Engineer: How can a nanobody cover exposed aromatic and aliphatic side chains when acidic and basic ones sit right beside them? That is the problem at this site on a tautomerase cis-CaaD-like domain-containing protein from leotiomyceta.

The target is: MPSSELYRVLKLKLRLAMQDPDMPGPRYHTIIFVETEVKGPGSGVKHQVTGDIVNGMQYESIPYHISDQWEDLAFEEIIGYTKVSTYPTEWDSLLGDLLPPPKQKAFNIKTMKTEPVKSWDPLTFYKPGEPRQPLIKCTEWVEQQAIPSLIGQGLVQSENQPS

The starting nanobody is: EVQLVESGGGLVQPGGSLRLSCAASGFTLSDYRMAWYRQAPGKGRELVAGILTSYTTVYADSVKGRFTISRDNAKNTLYLQMNSLRPEDTAVYYCAAKRSTEGETSTPPHWGQGTLVTVSS

Backbone model:
Amino acid sequence: MPSSELYRVLKLKLRLAMQDPDMPGPRYHTIIFVETEVKGPGSGVKHQVTGDIVNGMQYESIPYHISDQWEDLAFEEIIGYTKVSTYPTEWDSLLGDLLPPPKQKAFNIKTMKTEPVKSWDPLTFYKPGEPRQPLIKCTEWVEQQAIPSLIGQGLVQSENQPS
Amino acid sequence: EVQLVESGGGLVQPGGSLRLSCAASGFTLSDYRMAWYRQAPGKGRELVAGILTSYTTVYADSVKGRFTISRDNAKNTLYLQMNSLRPEDTAVYYCAAKRSTEGETSTPPHWGQGTLVTVSS
């Protein structure tokens, strides 16, 4: 059996500069961090979606150090481990093929506001008090799509090889 | 009531060592991200070292290889081992704790009172 070196995988939530206008309660920018330590302790790669729900979001992975945004870090959790031998290539392939959060808001000329869209064809908006479809941003993409897909494909595994 | 109390500061010669301690009460250390900050006279407070609930550690570039942060969750205590001290390490050192649990609202960090470290020949 080949020797398997592992990287730790963390879910990080970073405080936003401004309150989210579309969602109740505290909102965070949520990322997946793979601790490769190539540049020393706390270094690795963040895997995220960026952009907005007016234009649609995009997947990216870029170098990251936990100290870069230490003051904004609100939450951190180990979600598992990943094999060095399949990282980052299989990660970027899997996550890059997921549908990122799409366009979900458009300008409503009747209200002169950018609002959640009910239907794109024809373009329609919700009436006051009408139940809305849940919006999907970085947190939902990470927690509902990315992490389950990584676990389901065996790219993230629980610690069962101590040390 | 959350309290953080630093100790271990003092006067030391360049090249010397000190070990700072931060005793925590009123919370479970394992739920908190912990850090040491320092503030030299006339300067802003800066991060020296941090340790996540996962035990991942980070260090300011100026202290890498010389300082070691650690935590003892059983004793509810955070430590900073400071070796090869230099005059520019002279500062008041502060312990900070910030809750890191899912669903946590944005709560300000808890701070200790600080402990003075003076590095002078």

Analyst: Every structure and outcome here comes from computational prediction, with no assay behind it. Each step makes a replacement in the parent sequence, the best design so far. Numbering is sequential, not by an antibody scheme.

Engineer: What does aspartate in place of Ser54, in CDR2, do?

Analyst: It is predicted to weaken binding greatly. The serine rests against target Ile78, and its backbone hydrogen-bonds to target Arg8. The variant has no reliable pose, so repulsion from the target's nearby Glu76 is only a possible cause.

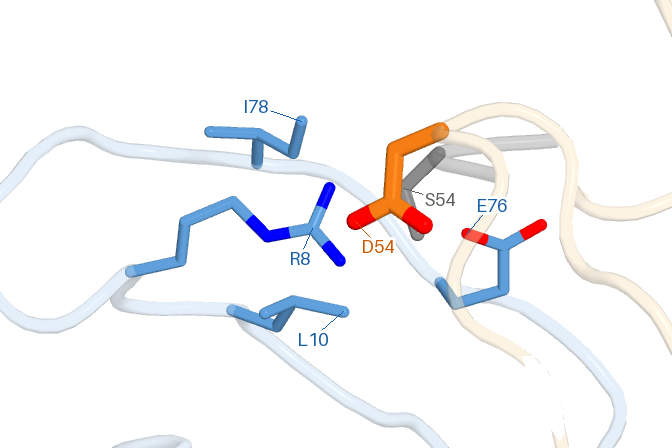
Aspartate in place of Ser54, overlaid on the parent's pose, with the old side chain gray, the new one orange, and target Arg8, Glu76 and Ile78 blue. In every panel, a dashed line is a polar contact in that particular model; the discussion ignores those that don't recur across predictions.

Engineer: And asparagine in place of Thr56, in the same loop?

Analyst: Predicted affinity is far lower. Threonine hydrogen-bonds to target Arg8 and Glu35 and lies against the latter. The variant cannot be placed with confidence; perhaps threonine's branched shape matters as well as its polarity.

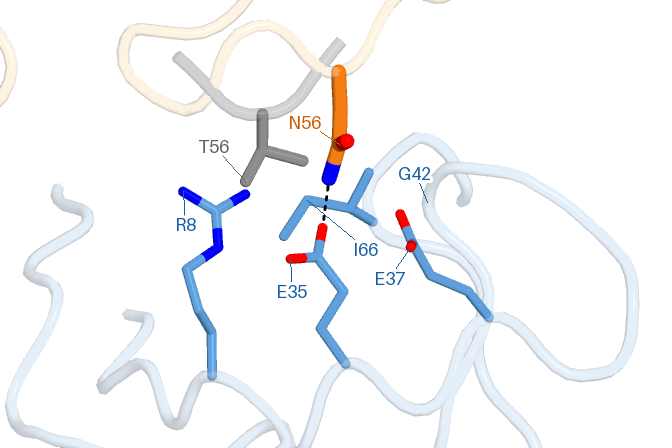
Asparagine in place of Thr56, with target Arg8 and Glu35.

Engineer: What about histidine in place of Thr53, also in CDR2?

Analyst: Predicted binding is essentially unchanged. Histidine keeps threonine's backbone and side-chain hydrogen bonds to target Glu76, and extra packing there brings no evident benefit. Threonine stays.

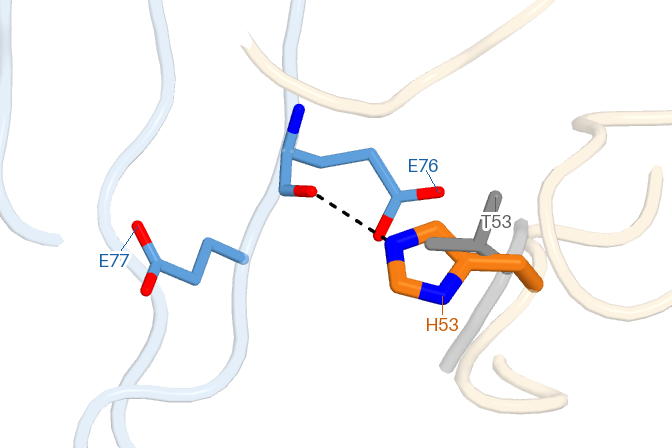
Histidine in place of Thr53, with target Glu76 and Glu77.

Engineer: In CDR3, how does isoleucine in place of Glu102 fare?

Analyst: It is about as likely to bind, by the model. Isoleucine still meets target Phe75, losing both a salt bridge to target Lys13 and a like-charge approach to target Glu143. Those effects may cancel.

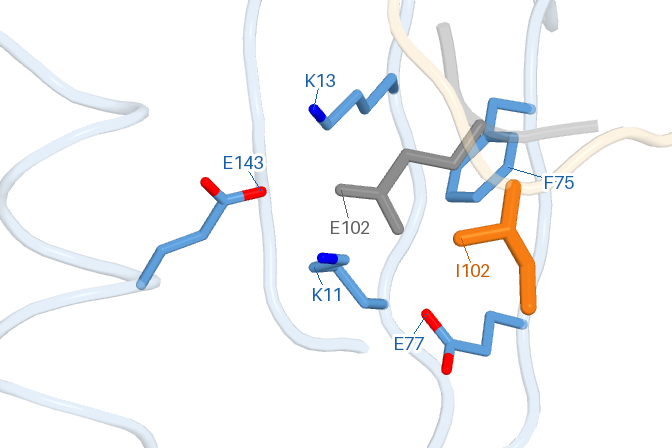
Isoleucine in place of Glu102, with target Lys13, Phe75 and Glu143.

Engineer: And tryptophan in place of neighboring Thr101?

Analyst: Predicted affinity hardly moves. Threonine only grazes target Phe75, and the much larger ring merely brushes that residue and Ala74. Binder Ser100 also loses its hydrogen bond to target Glu76.

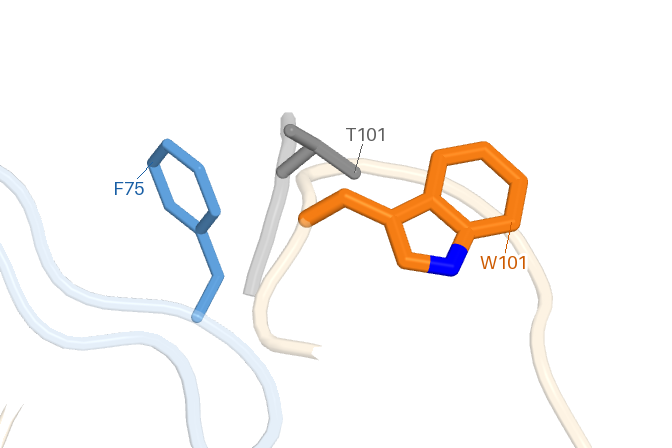
Tryptophan in place of Thr101, with target Phe75.

Engineer: What happens with leucine in place of Gly50, in CDR2?

Analyst: That is predicted to diminish binding sharply. Glycine makes faint contact with target Trp70, and the variant yields no dependable pose. There may be no room for leucine beside that ring.

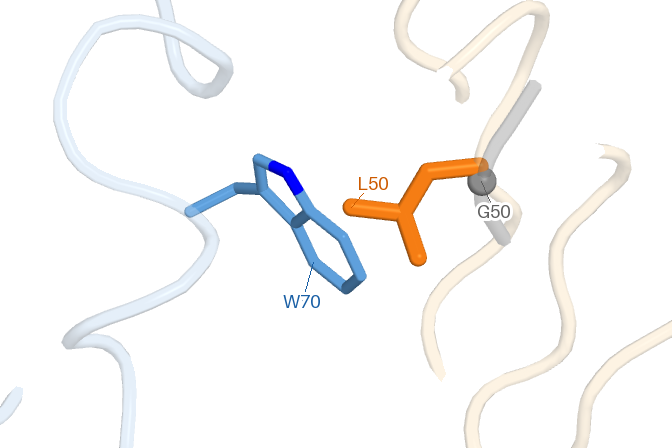
Leucine in place of Gly50, with target Trp70.

Engineer: How about arginine in place of Lys98, in CDR3?

Analyst: This is predicted to strengthen binding, and it enters the parent sequence. Either side chain puts positive charge near target Arg15, and binder Ser100 loses its hydrogen bond to target Glu76, so the contacts don't explain the gain.

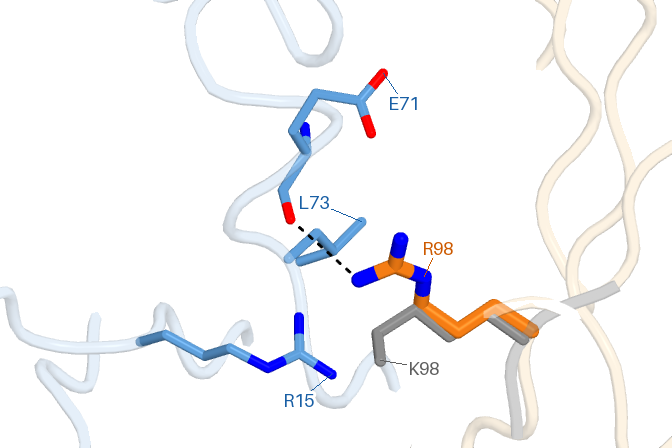
Arginine in place of Lys98, with target Arg15, Glu71 and Leu73.

Engineer: What does leucine in place of Arg33, in CDR1, do?

Analyst: Predicted affinity is higher, and leucine is carried forward. Arg33 lies against target Trp70 and Leu73 and hydrogen-bonds to the Leu73 backbone, but it is close to the target's positive Arg15. Leucine nestles against target Leu73 and Glu76, while binder Arg98 gains hydrogen bonds to the backbone of target Trp70 and Leu73. The replacement plausibly eases repulsion and lets Arg98 settle in.

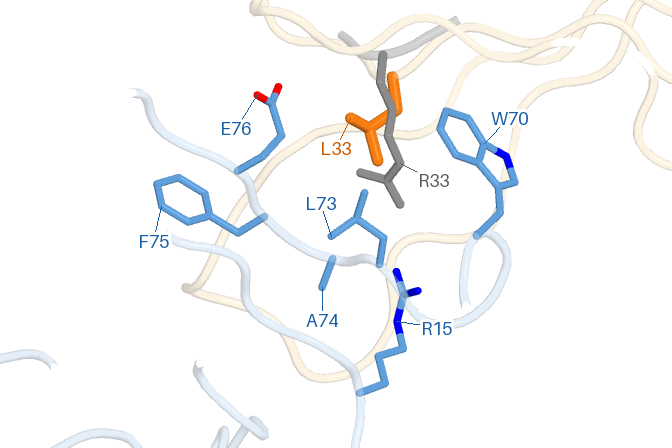
Leucine in place of Arg33, with target Arg15, Trp70, Leu73 and Glu76.

Engineer: On this parent sequence, what about aspartate in place of Ser54?

Analyst: Predicted binding is again greatly reduced, with no trustworthy pose. Serine now also hydrogen-bonds to target Glu76. A carboxylate cannot donate that bond and would probably repel the glutamate.

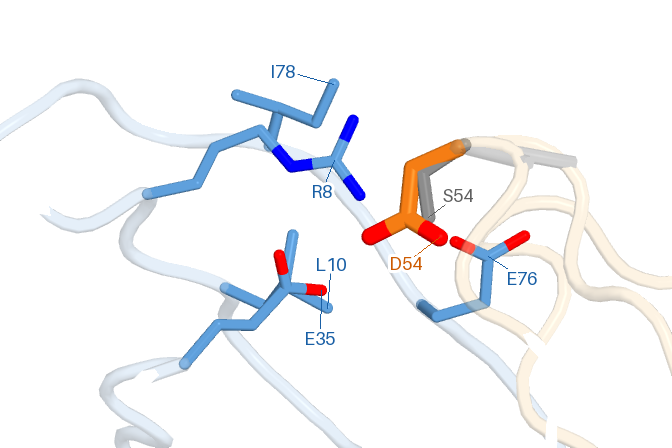
Aspartate in place of Ser54, overlaid on the parent's pose, with target Arg8, Glu35, Glu76 and Ile78.

Engineer: And tyrosine in place of Glu104, in CDR3?

Analyst: The variant is far less likely to bind, by the model. Both residues hydrogen-bond through their backbone to target Tyr28, which leaves the loss unexplained.

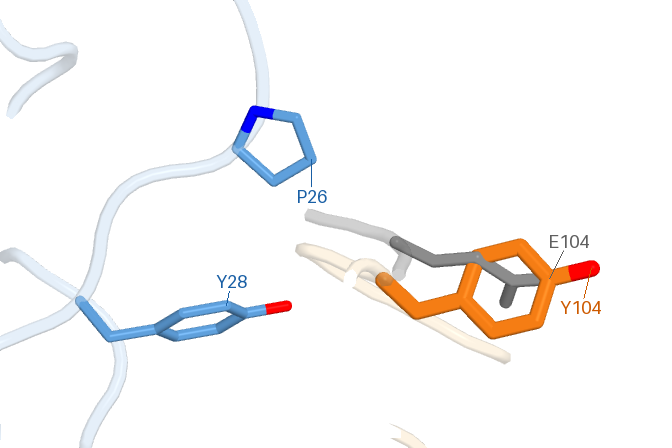
Tyrosine in place of Glu104, with target Pro26 and Tyr28.

Engineer: What comes of asparagine in place of Ser100, in that loop?

Analyst: This step is predicted to boost binding, so Asn100 joins the parent sequence. Serine only skims target Ala74, Phe75 and Glu76. Asparagine fits against Phe75 and Glu76 and hydrogen-bonds to the Glu76 backbone, suggesting that the longer amide spans a gap.

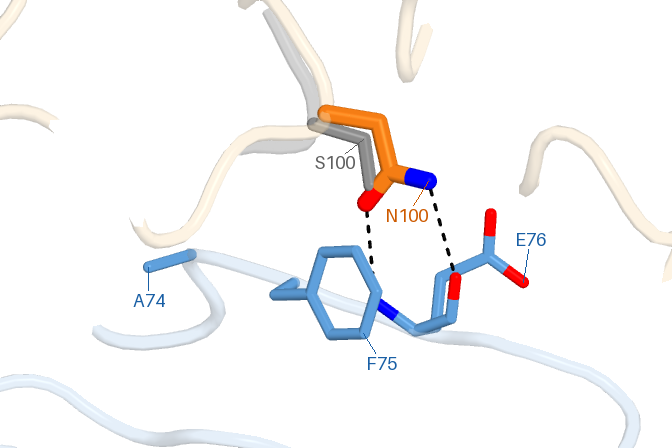
Asparagine in place of Ser100, with target Ala74, Phe75 and Glu76.

Engineer: Further along CDR3, what about aspartate in place of Gly103?

Analyst: Predicted binding stays level, and glycine remains. It lightly touches target Pro26, and aspartate adds only a glancing contact with target Tyr28, apparently finding no partner for its charge.

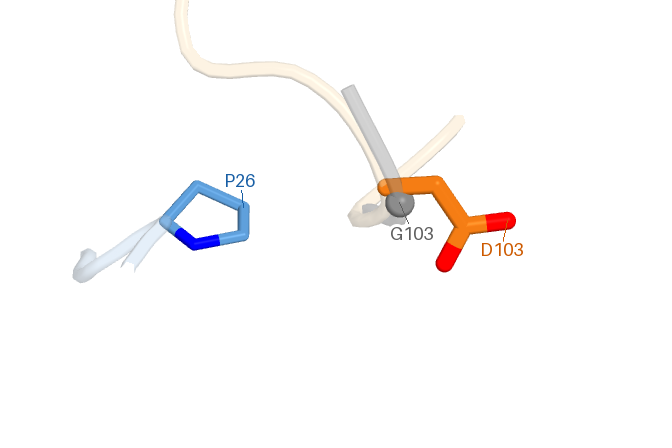
Aspartate in place of Gly103, with target Pro26.

Engineer: And proline in place of Glu104?

Analyst: Predicted affinity is similar, so glutamate stays. Proline just reaches target Pro26 and loses the backbone hydrogen bond to target Tyr28. However, binder Gly103 now bonds to that tyrosine and binder Thr105 leans on it, which may compensate.

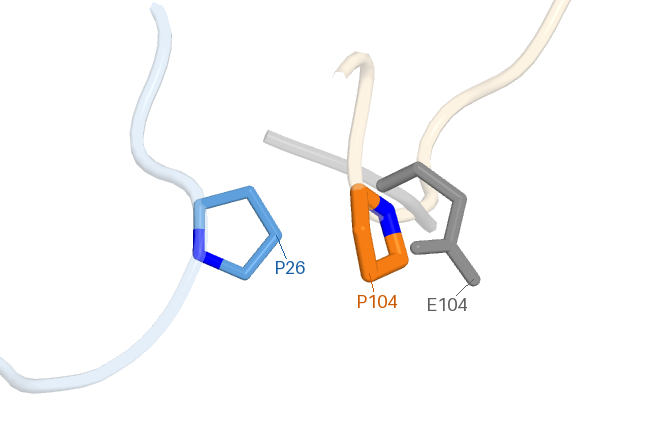
Proline in place of Glu104, with target Pro26.

Engineer: In CDR2, how does asparagine in place of Leu52 fare?

Analyst: It is predicted to weaken binding severely. Leucine presses against target Trp70 and Glu76. Asparagine keeps the Glu76 contact and adds a hydrogen bond there, but gives up Trp70. Binder Ala35, Thr53 and Val58 also lose packing against target Trp70, Glu76 and His65, respectively. A polar bond seems a poor trade for hydrophobic cover.

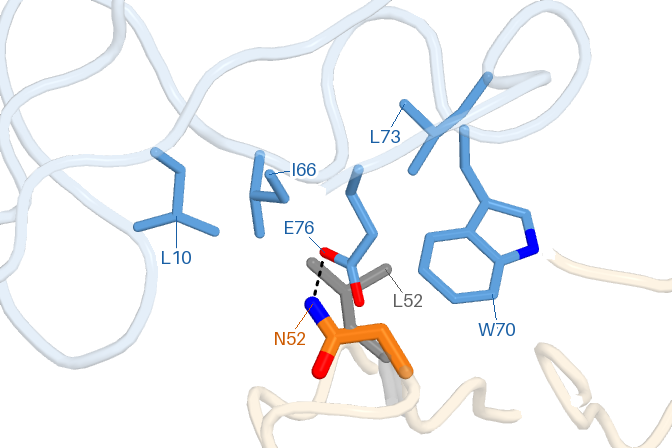
Asparagine in place of Leu52, with target Trp70, Leu73 and Glu76.

Engineer: What about lysine in place of Pro108, in CDR3?

Analyst: Predicted binding is much the same, and proline is retained. Neither residue has a lasting contact with the target, and new packing of binder Arg98 against target Trp70 makes no apparent difference.

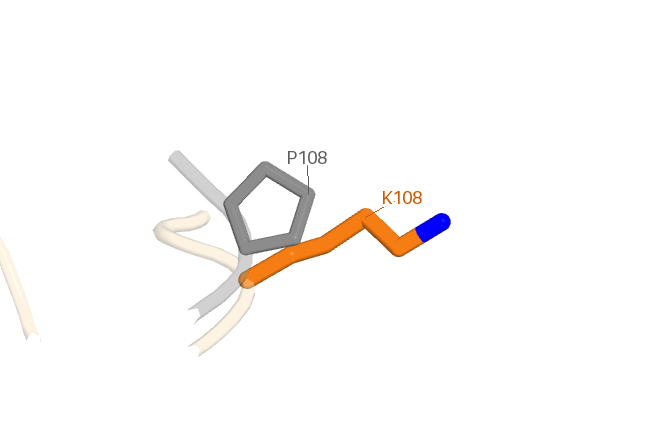
Lysine in place of Pro108, with no target residue near enough to draw.

Engineer: And glycine in place of Ser54, in CDR2?

Analyst: Predicted affinity is about equal, and serine stays. Glycine has only marginal contact with target Arg8, Glu76 and Ile78, and binder Val58 loses its packing against target His65. Serine's contacts thus look dispensable, suggesting that aspartate's penalty comes from added charge or bulk.

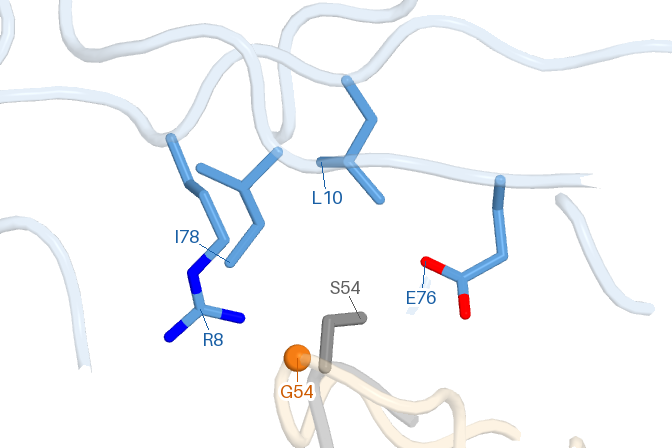
Glycine in place of Ser54, with target Arg8, Glu76 and Ile78.

Engineer: Which design is best overall?

Analyst: The one carrying Leu33, Arg98 and Asn100. Its predicted binding is much improved over the start, and its interface is modelled confidently.

Its sequence is: EVQLVESGGGLVQPGGSLRLSCAASGFTLSDYLMAWYRQAPGKGRELVAGILTSYTTVYADSVKGRFTISRDNAKNTLYLQMNSLRPEDTAVYYCAARRNTEGETSTPPHWGQGTLVTVSS

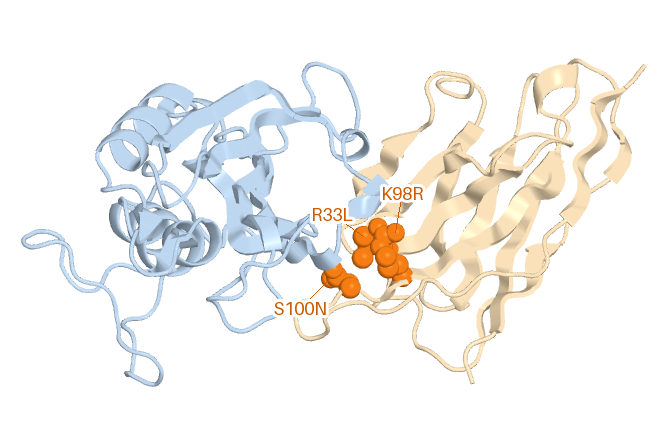
The final complex, with the target pale blue, the binder pale orange, and side chains that differ from the start as orange spheres.

Engineer: So what does this target want from a binder?

Analyst: The predictions favor hydrophobic cover for target Trp70, supplied by binder Ala35, Leu47, Leu52 and Val58, with Gly50 apparently leaving room. Polar groups surround that patch: binder Tyr37 bonds to target Glu71, and the small CDR2 residues Thr53, Ser54 and Thr56 engage target Glu76, Arg8 and Glu35. They also favor an uncharged leucine at binder position 33, near target Arg15, with arginine at 98 and asparagine at 100 reaching the target's backbone.

They disfavor leucine at binder position 50, asparagine at 52 or 56, aspartate at 54 and tyrosine at 104. The replacements at 53, 101 to 103 and 108 are tolerated without predicted gain, as are glycine at 54 and proline at 104.